# Fitting a nanobody to an archaeal ArsR-type protein

The site on this target, an archaeal HTH ArsR-type domain-containing protein, posed a problem of mixed chemistry. Its helices set leucine, isoleucine and phenylalanine beside charged residues of both signs. A binder had to cover hydrophobic surface without burying a charge unpaired.

Target sequence: MLGLDLYNVDEQKKFLKELDMLECLTQKRIEIIRAIASSQPKSIRALSRLLERNIKNVFEDLLLLERNNFISFHEEGKNRQPIIRVRKIVFYFNNKGGEHGGQG

Starting nanobody: EVQLLESGGGLVQPGGSLRLSCAASGRIDDLISMAWFRQAPGKERELVSEILSSGFILYADSVKGRFTISRDNSKNTLYLQMNSLKPEDTAVYYCNAIILNGDSITSYWGQGTLVTVSS

Computed backbone of the complex, before any changes:
Amino acid sequence: MLGLDLYNVDEQKKFLKELDMLECLTQKRIEIIRAIASSQPKSIRALSRLLERNIKNVFEDLLLLERNNFISFHEEGKNRQPIIRVRKIVFYFNNKGGEHGGQG
Amino acid sequence: EVQLLESGGGLVQPGGSLRLSCAASGRIDDLISMAWFRQAPGKERELVSEILSSGFILYADSVKGRFTISRDNSKNTLYLQMNSLKPEDTAVYYCNAIILNGDSITSYWGQGTLVTVSS
Repeated sequence: MLGLDLYNVDEQKKFLKELDMLECLTQKRIEIIRAIASSQPKSIRALSRLLERNIKNVFEDLLLLERNNFISFHEEGKNRQPIIRVRKIVFYFNNKGGEHGGQG
Repeated sequence: EVQLLESGGGLVQPGGSLRLSCAASGRIDDLISMAWFRQAPGKERELVSEILSSGFILYADSVKGRFTISRDNSKNTLYLQMNSLKPEDTAVYYCNAIILNGDSITSYWGQGTLVTVSS
């Protein structure tokens, strides 16, 4: 959630921190989040097969997502299931010049 | 089957520097990450810095600009250069490695090295 009062130092600091979190969301990491949300794979191995990606690279992306609180791991036996921890990300922008920036 | 041995801890005055080392031995062919964690008295263990096998590096906000993580790939050794040390950096520092063994992902921990920053 990026709505904040830019006249308040604490809110400015929080906004900049939230922008740093967004650097974590590369195209490949967004594909991971989408796959977890849509298919709910029961293990990292299942996720890597679903994405047709090398399991080491998938796990490295999962670690970055976990360190930034986008996901967590649920451990059951030897399996680690990635779980989405973020329900909603909301961006608020100050639109200069009206409505013409509505491309998404 | 992987062993991690930390060294370089000690007593240092505020503003001082220390360099921690973590020597890894055993089978580390499919290393995923190496990291430094720390645990201060009465607190939970926290990530200080992490380096992924891809070269990507993470720092805790509290140490950015003061600490530098690096890895010597030829010696399987992880380093933490700690500059501008503060009393709040006082903790036991632990080395961590995450390794892919076949289809299993296993985490290994060292025994820790104590860093005390005191005037």

All structures and binding outcomes here came from computational prediction rather than measurement. Residues are numbered sequentially along each chain, not by an antibody scheme. Each trial altered the running best, initially the starting nanobody, and changes were carried forward only where stated.

## Trial 1: E to Y at position 50, I to L at position 98, I to M at position 105

Binder E50, in CDR2, formed a salt bridge with target R67. In CDR3, I98 packed against target F59 and L63, and I105 against target I44 and F59. With these changes, the binder was predicted to bind less avidly. No reliable pose emerged. Losing the charge pair may have mattered, but the effects could not be separated.

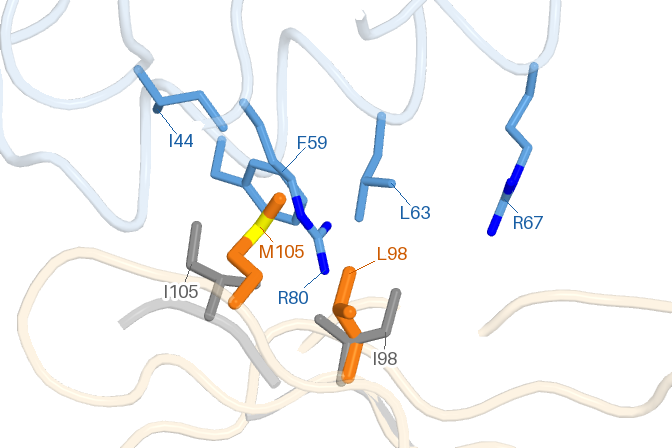
I to M at position 105 and I to L at position 98, laid onto the earlier pose near target I44, F59 and L63, with old side chains gray, new ones orange and target residues blue. Dashes in these pictures mark polar contacts in a single prediction; a bond that most other predictions lack is treated as absent in the text.

## Trial 2: I to K at position 32

Binder I32, in CDR1, rested on target F59. Against the running best, predicted binding was far weaker. The variant could not be placed with confidence. Lysine probably suited neither a hydrophobic contact nor the nearby positive charge of target K56.

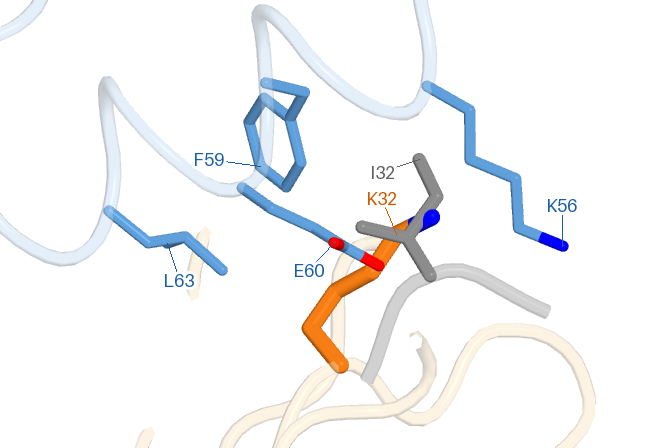
I to K at position 32, with target K56, F59, E60 and L63.

## Trial 3: S to N at position 33, L to F at position 58, I to V at position 105

Binder S33, in CDR1, grazed target L63. Binder L58, in CDR2, packed against target L64 and R67, and I105 against target I44 and F59. The variant's predicted affinity sank below the running best's. Without a dependable pose, contacts could not explain why.

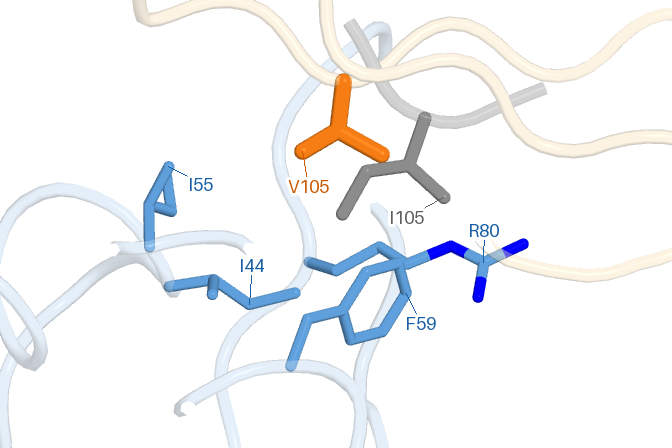
I to V at position 105, with target I44, I55, F59 and R80.

## Trial 4: L to I at position 52, F to Y at position 56

Both of these CDR2 residues lay against target L64. In the variant, modelled recognition of the target was better, and it became the running best. Binder I52 spanned target E60, L63 and L64, while Y56 kept its contact and added packing and a hydrogen bond with target R29. Binder I32 also reached target K56 and E60. A closer overall fit seemed likely, though neither change was tested alone.

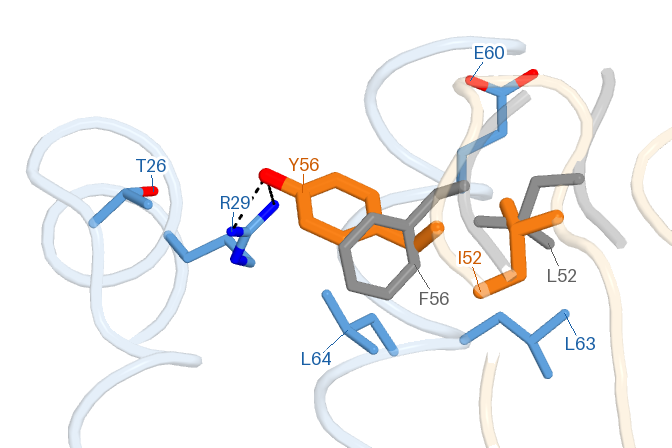
L to I at position 52 and F to Y at position 56, with target R29, E60, L63 and L64.

## Trial 5: S to D at position 104

Binder S104, in CDR3, had no steady contact with the target. Binding was expected to be on par with the running best's. The aspartate found no lasting partner either, which probably left its charge in solvent.

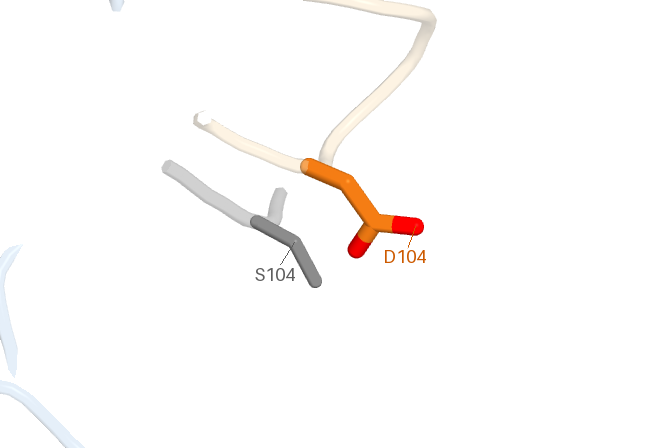
S to D at position 104, with no target residue close enough to draw.

## Trial 6: D to F at position 30

Binder D30, in CDR1, only brushed target K56. With phenylalanine, the binder was predicted to bind less avidly. The ring packed against that lysine, but binder I32 lost target K56 and E60, and binder D103 traded its salt bridge with target R45 for a backbone hydrogen bond. The new contact apparently cost more than it supplied.

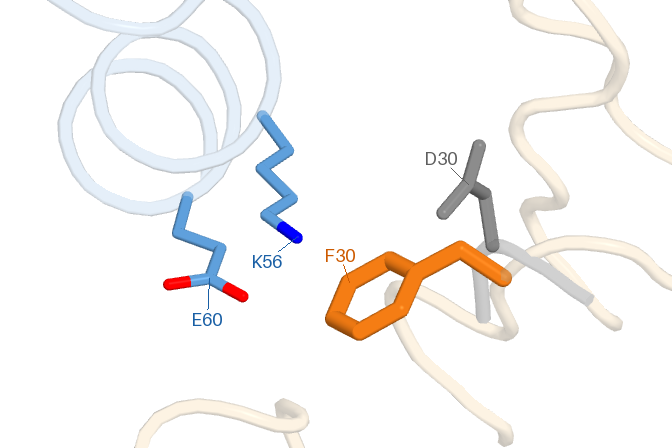
D to F at position 30, with target K56 and E60.

## Trial 7: I to L at position 57

Binder I57, in CDR2, made no lasting target contact. Compared with the running best, computed binding was about equivalent. Leucine also stayed clear of the target, so the exchange of isomers probably went unfelt.

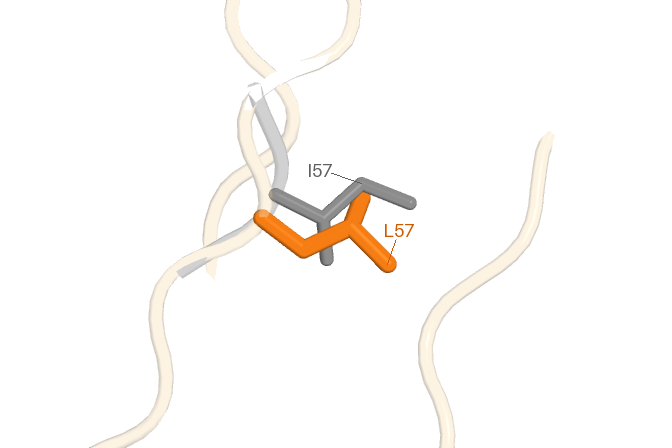
I to L at position 57, with no target residue near enough to show.

## Trial 8: I to V at position 105

Binder I105 now lay against target F59 and R80. The variant's predicted affinity stayed roughly level with the running best's. Valine kept both contacts, suggesting that isoleucine's extra carbon contributed little.

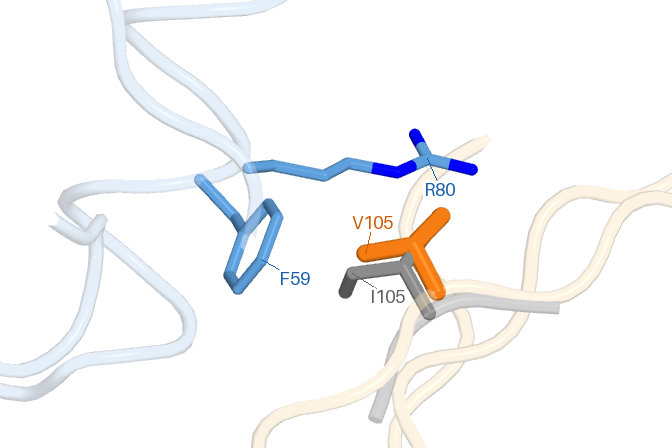
I to V at position 105, with target F59 and R80.

## Trial 9: L to Q at position 31, S to A at position 33, Y to L at position 56

In CDR1, L31 skimmed target K56 and E60, and S33 target L63. Binder Y56 engaged target R29 and L64. Modelled recognition of the target was poorer. Binder Q31 and A33 remained peripheral, L56 kept only target L64, and I32 slipped from target K56 and E60. These losses offered a plausible explanation, without singling out one change.

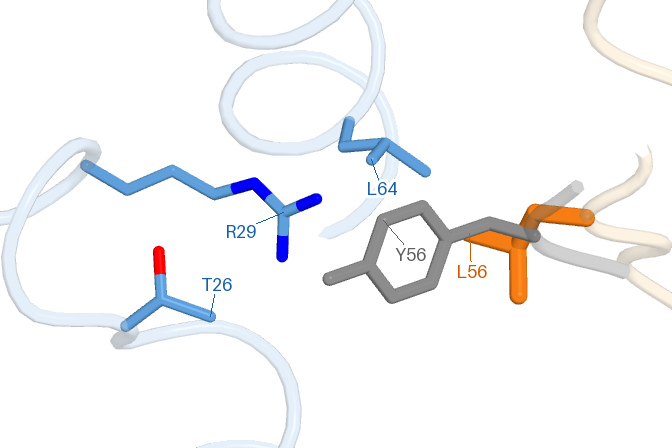
Y to L at position 56, with target T26, R29 and L64.

## Trial 10: S to Y at position 53, Y to M at position 56, I to M at position 98

Binder S53, in CDR2, hydrogen-bonded to target E60. Binder Y56 engaged target R29 and L64, and I98 packed against target L63. Binding was expected to be weaker than the running best's. The methionines kept the leucine contacts, but target R29 was released and binder Y53 hardly met target K56 and E60. The ring may have been too bulky, though the other changes clouded that inference.

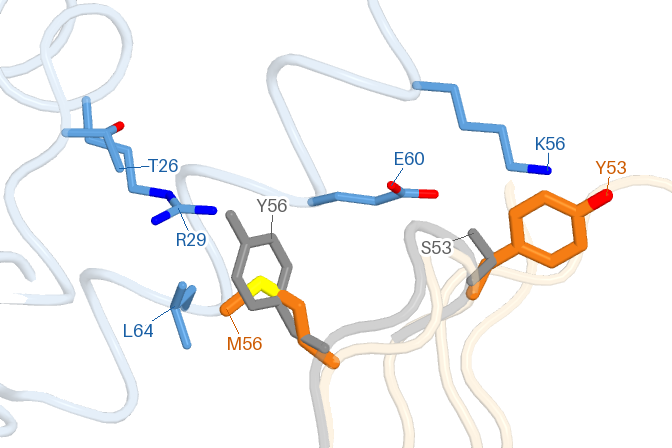
Y to M at position 56 and S to Y at position 53, with target R29, K56, E60 and L64.

## Trial 11: S to Y at position 33

Binder S33 sat at the fringe of target L63. With tyrosine, the binder was predicted to bind less avidly. The ring packed against target F59 and L63 and hydrogen-bonded to target R67. However, binder I32, L58 and I105 lost target E60, L64 and F59, respectively. The larger residue probably displaced its neighbors.

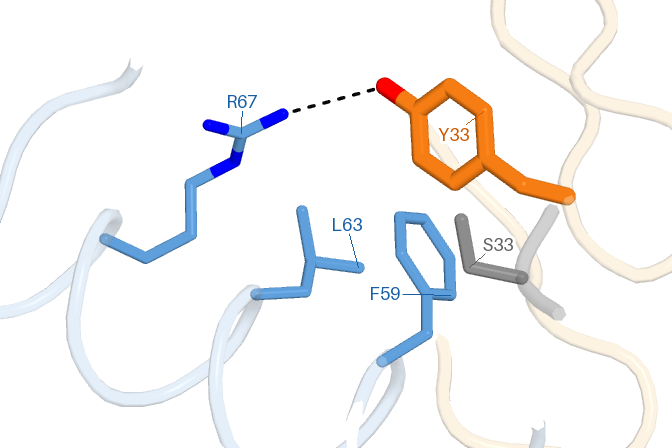
S to Y at position 33, with target F59, L63 and R67.

## Trial 12: S to G at position 53

Binder S53 offered a hydrogen bond to target E60. Against the running best, predicted binding was stronger, and the glycine was carried forward. It made only glancing contact with that glutamate, so contacts did not explain the gain. Glycine may have allowed CDR2 a less strained backbone.

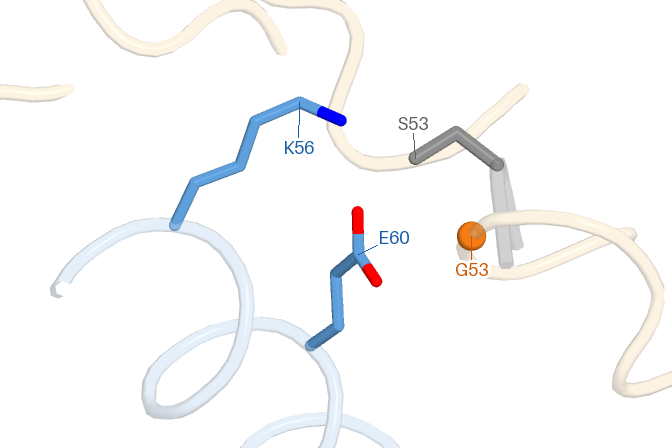
S to G at position 53, with target K56 and E60.

## Trial 13: I to V at position 32, E to D at position 50, Y to F at position 56

Binder I32 packed against target K56, F59 and E60, E50 paired with target R67, and Y56 engaged target R29 and L64. The variant's predicted affinity fell far below the running best's. Binder D50 kept the salt bridge, but V32 lost target E60 and F56 could not hydrogen-bond to target R29. Trimming several side chains together may have loosened the fit.

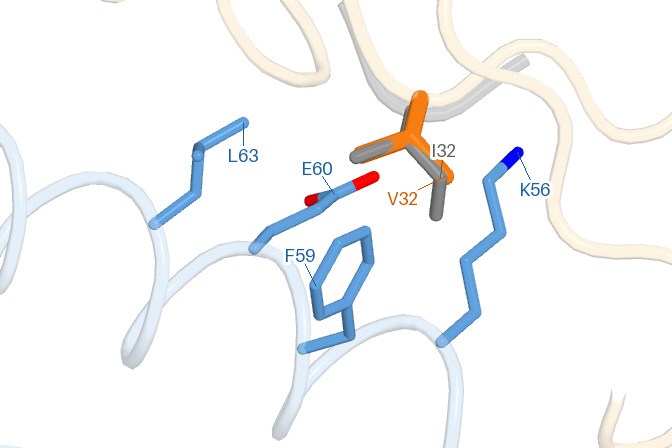
I to V at position 32, with target K56, F59, E60 and L63.

## Trial 14: L to W at position 58

Binder L58 covered target L64 and R67. Modelled recognition of the target was essentially intact, and leucine was retained. Tryptophan packed against target R67 and hydrogen-bonded to its backbone but left target L64, while binder Y56 switched from target R29 to N68. Gains and losses seemed to cancel.

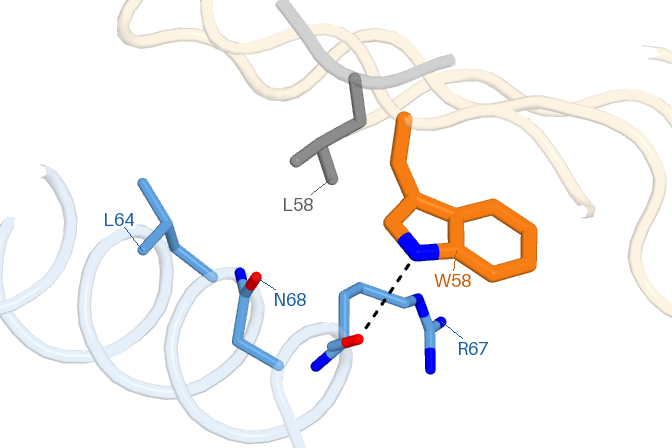
L to W at position 58, with target L64, R67 and N68.

## Trial 15: I to G at position 105

Binder I105 leaned on target F59 and R80. Binding was expected to be stronger than the running best's, and this variant took its place. Glycine scarcely touched either residue, but binder L100 now packed against target F59. Removing the branched side chain, which valine had merely shortened, perhaps let CDR3 settle differently.

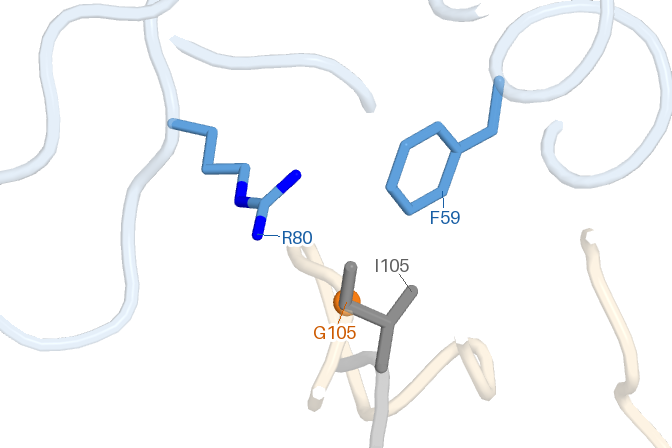
I to G at position 105, with target F59 and R80.

## Trial 16: E to D at position 50, I to V at position 52, D to V at position 103

Binder E50 paired with target R67, I52 spanned target E60, L63 and L64, and D103, in CDR3, formed packing contacts and a salt bridge with target R45. With these changes, the binder was predicted to bind far less avidly. Binder D50 kept its pairing, V52 lost target L63, and V103 met target R45 without a countercharge. Both large declines involving D50 cast suspicion on its shorter reach, but it was never tested alone.

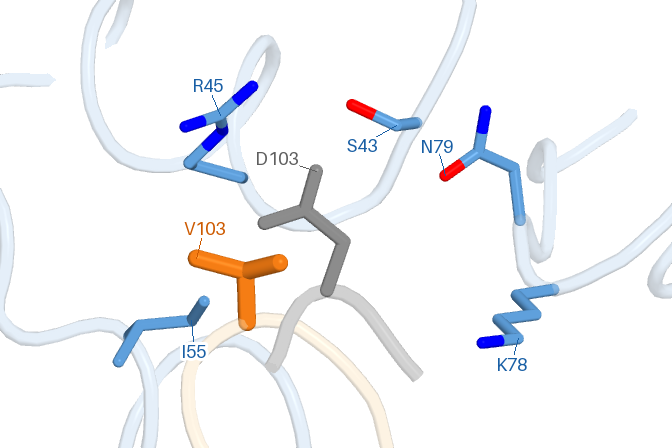
D to V at position 103, with target S43, R45, K78 and N79.

## Trial 17: G to P at position 53

Binder G53 lay just within reach of target E60. Compared with the running best, computed binding was weaker. Proline touched that glutamate just as lightly, so direct contacts gave no explanation. Its ring probably restricted a backbone that benefited from freedom.

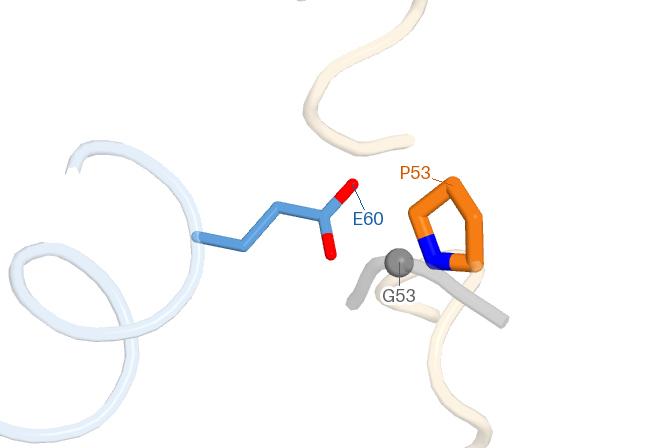
G to P at position 53, with target E60.

## Trial 18: Y to N at position 56, I to L at position 57, S to D at position 104

Binder Y56 engaged target R29 and L64, I57 had no steady contact, and S104 now hydrogen-bonded to target R80. The variant's predicted affinity rose above the running best's, and all three changes were kept.

Binder N56 retained only target L64, and L57 stayed clear. Binder D104 nestled among target S43, I44, N79 and R80, hydrogen-bonding to the backbone of target I44, R45 and R80. Its own backbone bonded to target K78 and R80, while binder D103 left target R45 for K78. Backbone amides are good partners for a carboxylate, and the glycine now at position 105 may have opened a site that aspartate missed in trial 5. No variant isolated that effect.

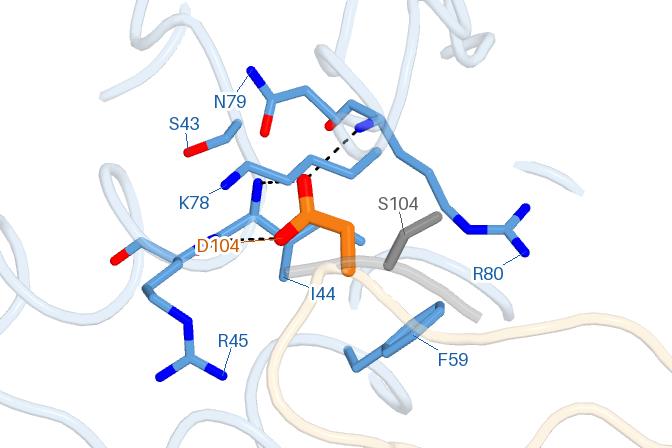
S to D at position 104, with target S43, I44, R45, K78, N79 and R80.

## Trial 19: S to L at position 33, T to F at position 106

Binder S33 grazed target L63, and T106, in CDR3, grazed target R80. Modelled recognition of the target was poorer. Binder F106 remained marginal, and L33 packed against target L63, but binder I98 lost that leucine and L58 lost target L64. Crowding at position 33 again seemed plausible.

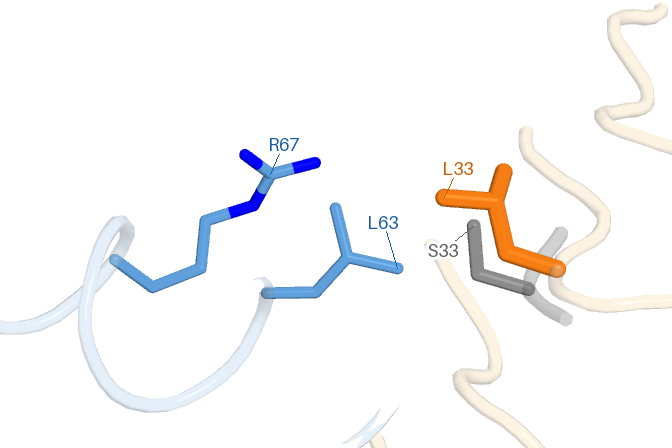
S to L at position 33, with target L63 and R67.

## What the target wants from a binder

The best design came from trial 18. It had a confidently modelled interface and was predicted to bind far better than the start. It carried I52, G53, N56, L57, D104 and G105.

Final nanobody: EVQLLESGGGLVQPGGSLRLSCAASGRIDDLISMAWFRQAPGKERELVSEIIGSGNLLYADSVKGRFTISRDNSKNTLYLQMNSLKPEDTAVYYCNAIILNGDDGTSYWGQGTLVTVSS

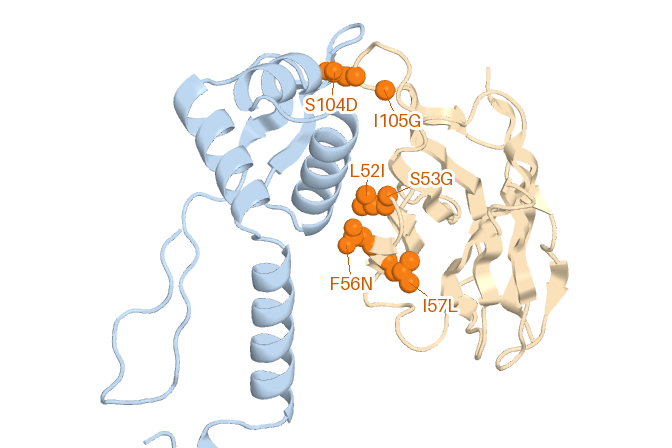
The final complex, with the target pale blue, the binder pale orange and side chains that differ from the start as orange spheres.

The predictions favored aliphatic side chains over the target's helical surface: binder I32 and I98 on target F59, I52 and I98 on target L63, I52 and L58 on target L64, and L100 on target I55 and K56. Position 56 also touched target L64 but did not require a ring in the final setting.

Acidic residues supplied the polar anchors. Binder E50 paired with target R67, and framework D61 with target K17. Binder D104 met the backbone around target I44, R45 and R80, in a design with glycine at position 105. Glycine was also favored at position 53.

The predictions argued against lysine at position 32, phenylalanine at position 30, proline at position 53 and bulk at position 33. Combinations that replaced E50 or shortened I32 or I52 also fared badly. An added contact was generally of little use when it displaced the packing around it.